# Designing an antibody Fv against an Arthrobacter C40 family peptidase

The target was a C40 family peptidase from Arthrobacter, possibly a single domain of it.

Target sequence: MAAAVSYARARVGAPYFYQWGGNGPRGYDCSGLVQQAFASGGISLPRTASAQFYAAQSHVPLSQAQFGDLVFWGEGAGIWHVAIYVGNNTVVNALNPSQGILEVNLANMSGMGALNPLAARF

Starting Fv, with the heavy chain (HC) and light chain (LC) each numbered sequentially: VH: QVQLVQSGAEVKKPGASVKVSCETSGYTFTRFPISWVRQAPGHGLEWMGWIRPLDGDTNYAQKLQGRVTMTTDTSTSTAYMELRSLRSDDTAVYYCARLVSIDMLLLYWGQGTLVTVSS VL: DIQMTQSPSSVSASVGDRVTITCRASQGILLDLAWFQHKPGKAPKLLIYAASYLDSGVPSRFSGSGSGTDFTLTISSLQPEDFATYYCQQGDSLLITFGQGTRLEIK

This is the structural model for those sequences.
């Protein structure tokens, strides 16, 4: 978990950026960043966000999310965004082209639509 | 309720061009790529390419390079696919489909547009 | 490109039969596999995503399994509305590929 969060945090800001379809070395989309972050910690994840949700060994209520858990937007096949929980209601993620890769409090993401009620734990 | 509504059937002669529209609703148009898929009679599904509405970036199937152009109009939330230099083997039903962001999953589909190419 | 090979190309079956369709990827794709049902005159319909999870509203007689390179779609008790062509789609590559399709016909 710590290796994955460390990897993702090292991608915040220039020269790294959001790129749809990207999984490195500089441009990432949401699930591409997660895939590479977890690979740095020895965990192979699928490329797609929906598959990442279902690859987890356990799922917990979002209110019980812990450091290194994955947080999702949407449900089932409609899952469209994923982020790594870093504590204090905060995630690190590749968000969109204008905001790039950043840490952001979930309260500041309320305009993105419905959070999945479950976090994924590996 | 994500919807993709395509323009009507077209009949074209060889050598002509066709431009099929795909009007979207029920989501933020610039957030998700649009892919185009076709099916000729007696054949399976063939991916044609995708376009990213946010910046206009495209990726086309190699077989169609040079003949296809995909565009969008964000003011009307509409994607377009233009196929040029039509041949009879371009007769097919053409679908637009919305990808789930980074998932290469074609979750929502248009109703299809029949394009017939005949002399 | 990741090539997807389906087997069989067609199957003839009766209502109530159990049918199994396979899909093999040319390289490992973990769980990045979807199954679609396609009927003439209609758009393809998503059945299964992430290899084994049913889309909303899909009957429980459909199931998916597999990971890596080898995947299976199973219909446990065939119904009249299940006669269609079935496609797998890989989700691991930006160059989208489908299996060639499996046509399920009434016997």
């Amino acid at each position: 978990m710590a290796a994955a969060v460390s990897y993702a945090r090292a991608r915040v800001g220039a020269p790294y950026f959001y790129q749809w379809g990207g999984n490195g070395p500089r441009g990432y989309d949401c699930s591409g960043l997660v895939q590479q972050a977890f690979a740095s910690g020895g965990i192979s994840l699928p490329r797609t966000a929906s598959a990442q949700f279902y690859a987890a060994q356990s799922h917990v209520p979002l209110s019980q999310a812990q450091f290194g858990d994955l947080v999702f937007w949407g449900e089932g096949a409609g899952i469209w965004h994923v982020a790594i929980y870093v504590g204090n209601n905060t995630v690190v993620n590749a968000l969109n082209p204008s905001q790039g890769i950043l840490e952001v409090n979930l309260a500041n993401m309320s305009g993105m639509g419905a959070l999945n009620p479950l976090a994924a734990r590996f | 309720q994500v919807q993709l509504v395509q323009s009507g059937a077209e009949v074209k002669k060889p050598g002509a061009s066709v431009k099929v529209s795909c009007e979207t609703s029920g989501y933020t148009f610039t957030r998700f790529p649009i892919s185009w898929v076709r099916q000729a009679p007696g054949h399976g599904l063939e991916w044609m390419g995708w376009i990213r509405p946010l910046d206009g970036d495209t990726n086309y199937a190699q077989k169609l390079q040079g003949r296809v152009t995909m565009t969008t109009d964000t003011s009307t939330s509409t994607a377009y696919m233009e196929l040029r230099s039509l041949r009879s083997d371009d007769t097919a039903v053409y679908y637009c489909a919305r990808l789930v962001s980074i998932d290469m999953l074609l979750l929502y589909w248009g109703q299809g547009t029949l394009v017939t190419v005949s002399s | 490109d990741i090539q997807m090979t389906q087997s069989p190309s067609s199957v003839s079956a009766s209502v109530g039969d159990r049918v199994t369709i396979t899909c093999r990827a040319s390289q490992g794709i973990l769980l990045d596999l979807a199954w679609f049902q396609h009927k003439p005159g209609k758009a393809p319909k998503l059945l299964i995503y992430a290899a084994s999870y049913l889309d909303s509203g899909v009957p429980s007689r459909f199931s998916g399994s597999g990971s890596g390179t080898d995947f299976t779609l199973t219909i446990s008790s065939l119904q009249p509305e299940d006669f269609a062509t079935y496609y797998c789609q890989q989700g691991d590559s930006l160059l989208i590929t489908f299996g060639q399709g499996t046509r399920l016909e009434i016997k």

All structures and effects described here came from computation, not from experiment.

## The binding loops and nearby framework

The first variant, HC S101Y/LC A50I, was predicted to bind more weakly than the starting design, the initial reference. Both substitutions added bulk, in CDR-H3 and CDR-L2 respectively. Neither Fv could be placed reliably on the target, so contacts offered no explanation.

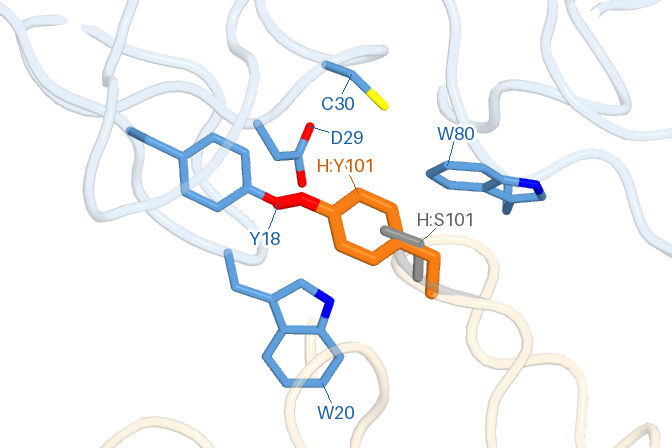
HC S101Y near target W20, D29 and W80, with the old side chain gray, the new one orange and target residues blue. Here and below, any dashes link polar atoms that lie close in one sampled model; some don't hold up in repeat predictions, and the text doesn't count them.

LC Y49P/L94D was also expected to weaken binding. It replaced a framework aromatic with proline and a hydrophobic CDR-L3 residue with an acid, and the binding mode stayed uncertain.

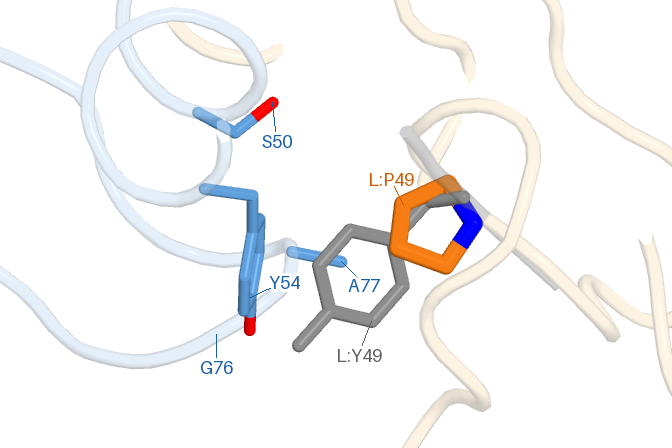
LC Y49P with target S50, Y54, G76 and A77.

In CDR-H3, HC D103N was predicted to be tolerated, with little change either way. It removed a charge while preserving shape, but without a dependable model of the complex this revealed little, and D103 stayed.

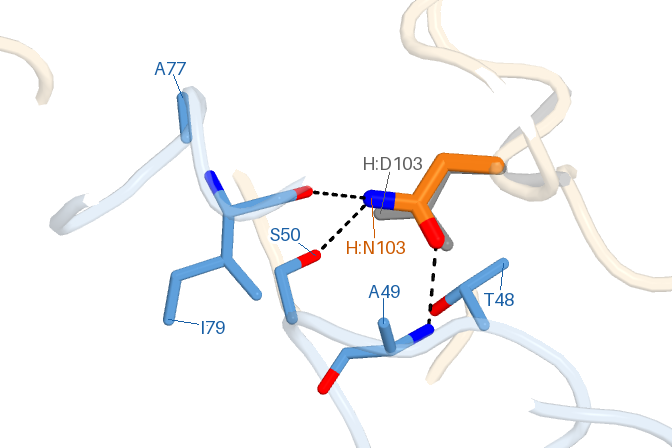
HC D103N with target T48, A49 and S50.

HC R31F/LC D32R was predicted to be damaging. CDR-H1 lost a positive charge and a CDR-L1 charge was reversed, again with no trustworthy placement to interpret.

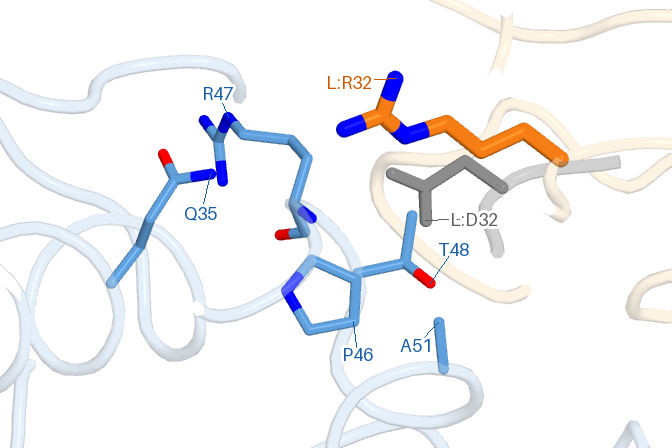
LC D32R with target P46, R47 and T48.

## Around target W20 and the S44–T48 loop

HC R52Y/I102P was expected to be a far stronger binder and became the reference. A defined complex emerged, with HC Y52 in CDR-H2 resting against target W20 and HC P102 in CDR-H3 against target D29 and C30. An aromatic ring suits a tryptophan neighbor, and proline may have steadied the loop, but their contributions could not be separated.

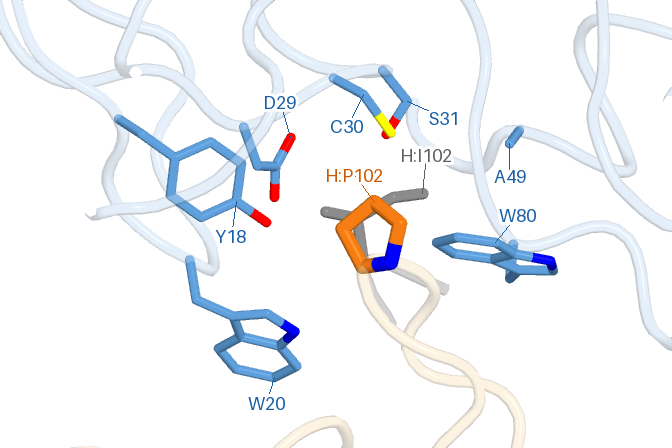
HC I102P with target W20, D29 and C30.

For LC D32N, the prediction was a large weakening of binding. The aspartate had lain against target P46, R47 and T48, hydrogen bonding to the backbone of R47 and T48 and to the T48 side chain. With asparagine, the Fv no longer had a reliable position. Since the two residues are similar in size, the site probably needed the charged carboxylate as a hydrogen bond acceptor.

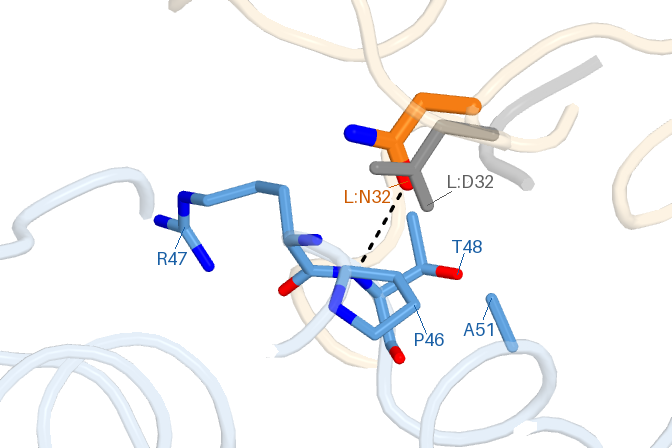
LC D32N with target P46, R47 and T48.

HC P33A/Y52P was predicted to be advantageous and was carried forward. HC P52 still met target W20 and HC P53 joined it, whereas HC A33 in CDR-H1 gave up the contact its proline had made there. HC L99 and S101 lost a contact and a hydrogen bond, respectively, with W20, and HC L54 left target P97. Adjacent proline rings may have fitted the indole well, although these contacts alone did not account for the gain.

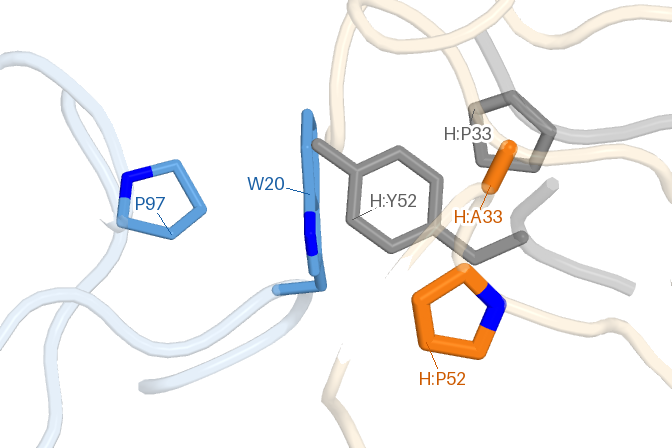
HC Y52P and P33A with target W20 and P97.

LC L30W, in CDR-L1, was expected to be a much weaker binder. Tryptophan touched target S44, L45 and P46 just as leucine had, but neighboring LC L31 lost target A55. The larger ring may have displaced the loop without reaching any new partner.

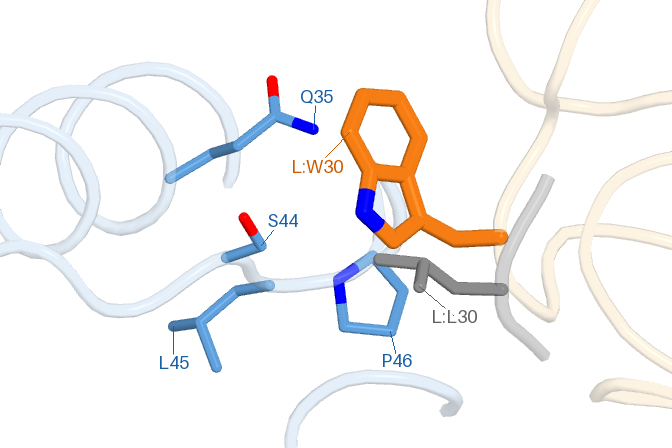
LC L30W with target S44, L45 and P46.

HC P102M/LC G91D was predicted to weaken binding. HC M102 kept target D29 and reached W20 and G21, LC D91 in CDR-L3 pressed against target T48 where glycine had only grazed R47 and T48, and HC S101 gained a hydrogen bond to the target W80 backbone. Added contacts were therefore not enough. Lost loop rigidity or an acid crowded against the target could have outweighed them.

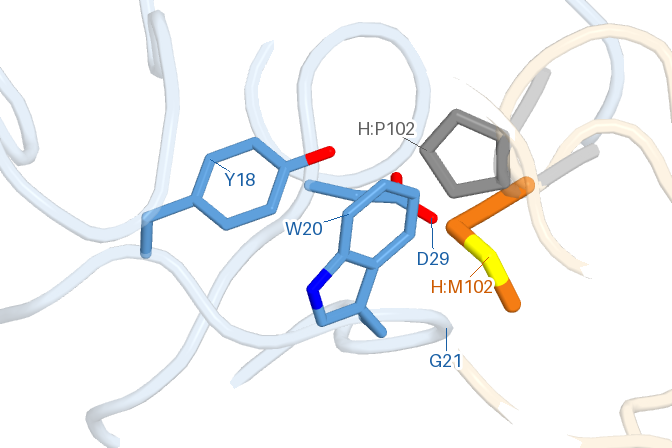
HC P102M with target W20, G21 and D29.

## The edge of the light chain

The framework substitution LC Y49Q was predicted to be severely damaging. Tyrosine had spanned target S50, Y54, G76 and A77, hydrogen bonding to Y54 and the A77 backbone. Glutamine formed a hydrogen bond to S50 and still touched A77, but lost the rest. This patch apparently needed a broad ring with a polar tip.

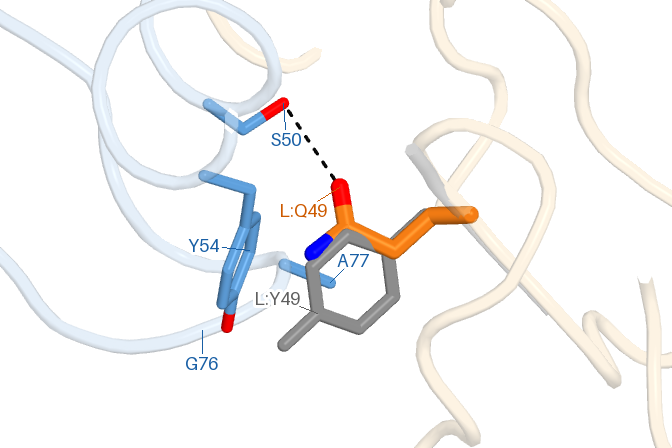
LC Y49Q with target S50, Y54, G76 and A77.

Predicted binding strengthened with LC D92K, which became the reference. Both aspartate and lysine at this CDR-L3 position only brushed target R47, so direct contacts did not explain the gain. Longer-range electrostatics or a change in loop conformation might have contributed.

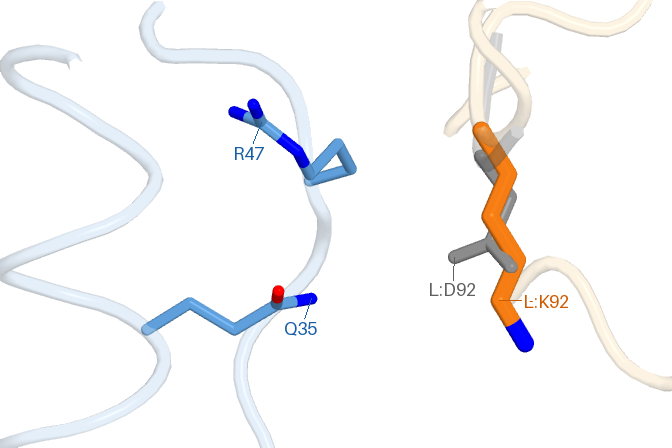
LC D92K with target Q35 and R47.

## CDR-H2, CDR-H3 and the neighboring light chain loops

HC P52Y/LC L30Q was expected to be a weaker binder. With tyrosine restored, HC Y52, A33 and L99 touched target W20 and HC L54 regained target P97, but HC P53 lost W20. LC Q30 kept target L45 and P46 and added a hydrogen bond to S44. Either the loss of the proline pair or a polar group beside nonpolar residues could have been responsible.

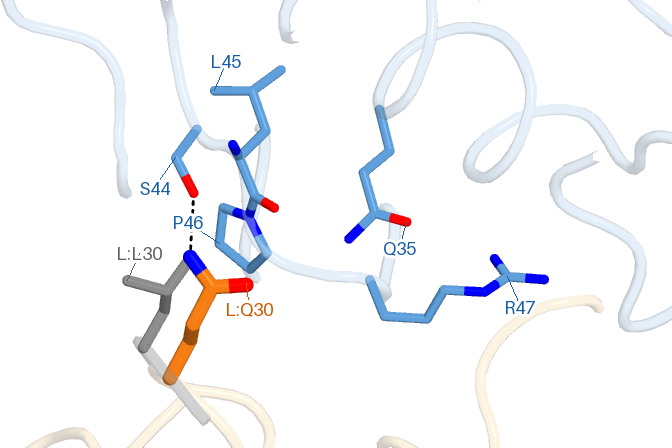
LC L30Q with target S44, L45 and P46.

HC S101E/D103L was predicted to be damaging. HC D103 had contacted target T48 and A49 and hydrogen bonded to the backbone of A49 and S50, whereas leucine lay by target W20 and G21. HC E101 left serine's place at W20 for target A49 and W80, hydrogen bonding to S31 and the A49 backbone, while HC M104 settled against T48. CDR-H3 seemed to have rearranged, with glutamate an imperfect stand-in for the aspartate.

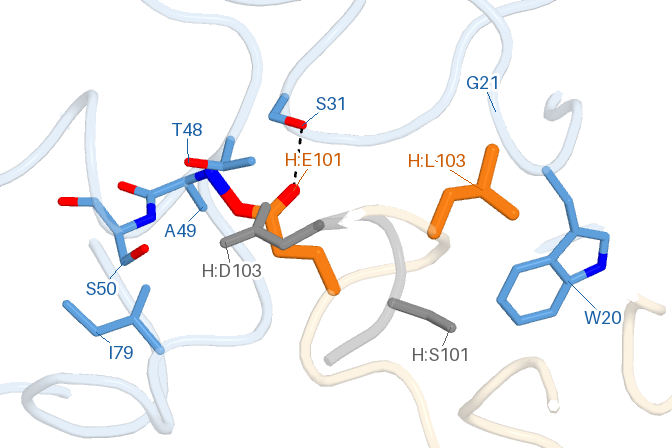
HC S101E and D103L with target W20, G21, S31, A49 and S50.

HC M104G was predicted to be tolerated, without a clear gain, so methionine was kept. Both residues made only marginal contact with target T48, suggesting that this side chain mattered little, although HC D103 lost its close fit against target A49.

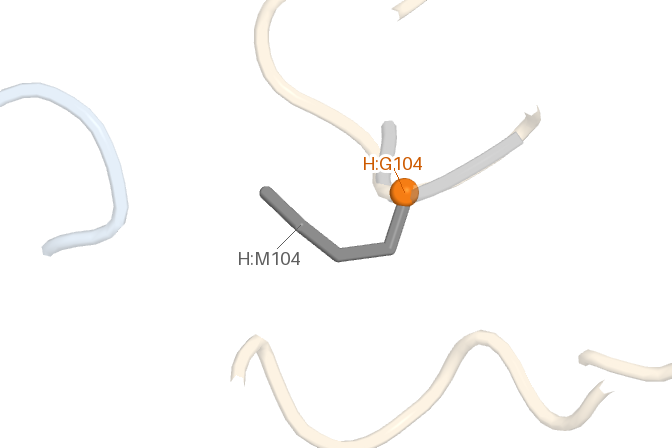
Close-up of HC M104G, with no target residue near enough to be drawn.

LC L31K/A50Y was expected to weaken binding greatly. LC L31 and A50 had touched target A55 and A51, respectively, and the variant could not be positioned with confidence. A charge or a bulky ring may have fitted poorly against these small, nonpolar helix residues.

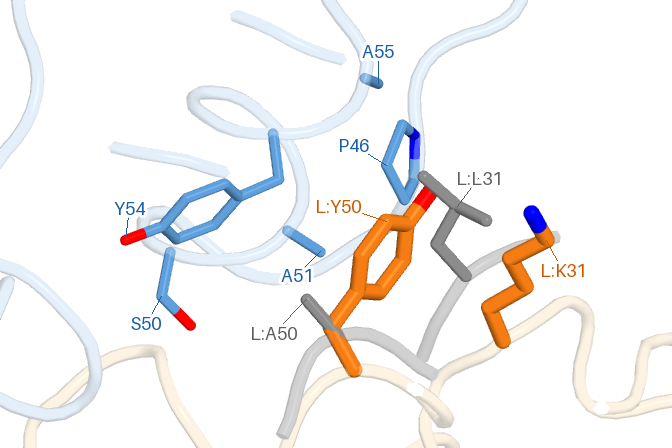
LC A50Y and L31K with target A51, Y54 and A55.

## What the target wants from a binder

The best design carried HC P33A/R52P/I102P and LC D92K. It was predicted to bind far more strongly than the starting Fv, with moderate confidence in the modelled interface.

Final sequences: VH: QVQLVQSGAEVKKPGASVKVSCETSGYTFTRFAISWVRQAPGHGLEWMGWIPPLDGDTNYAQKLQGRVTMTTDTSTSTAYMELRSLRSDDTAVYYCARLVSPDMLLLYWGQGTLVTVSS VL: DIQMTQSPSSVSASVGDRVTITCRASQGILLDLAWFQHKPGKAPKLLIYAASYLDSGVPSRFSGSGSGTDFTLTISSLQPEDFATYYCQQGKSLLITFGQGTRLEIK

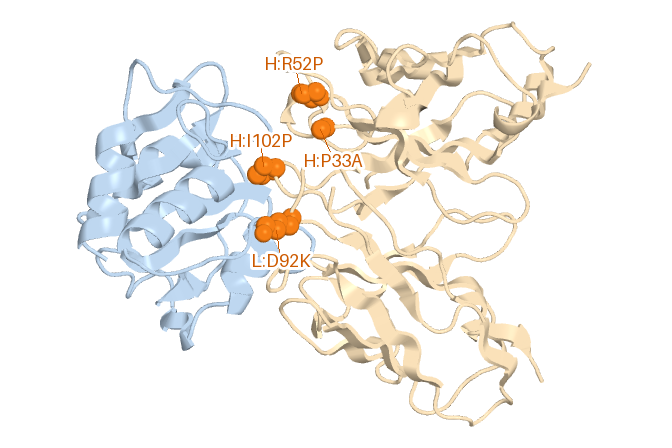
The final complex, with the target pale blue, the binder pale orange and side chains that differ from the start as orange spheres.

The predictions favored aspartate at LC 32 to bond with the target R47–T48 backbone, and tyrosine at LC 49 to cover target Y54 and A77. Leucine at LC 30 suited target L45 and P46, and lysine was preferred to aspartate at LC 92 for reasons that remained unclear.

Evidence from paired substitutions was less direct. It favored proline at HC 52, together with alanine at HC 33, near target W20, and proline at HC 102 against target D29 and C30. It also supported keeping HC D103 at the target A49–S50 backbone, and nonpolar LC L31 and small LC A50 facing target A55 and A51. HC R31, F32 and V100 contacted target W80 in the final model, but their importance was not isolated.

The predictions argued against neutralizing LC D32, removing the ring of LC Y49 or enlarging LC L30 to tryptophan, and against treating extra contacts as evidence of a better design.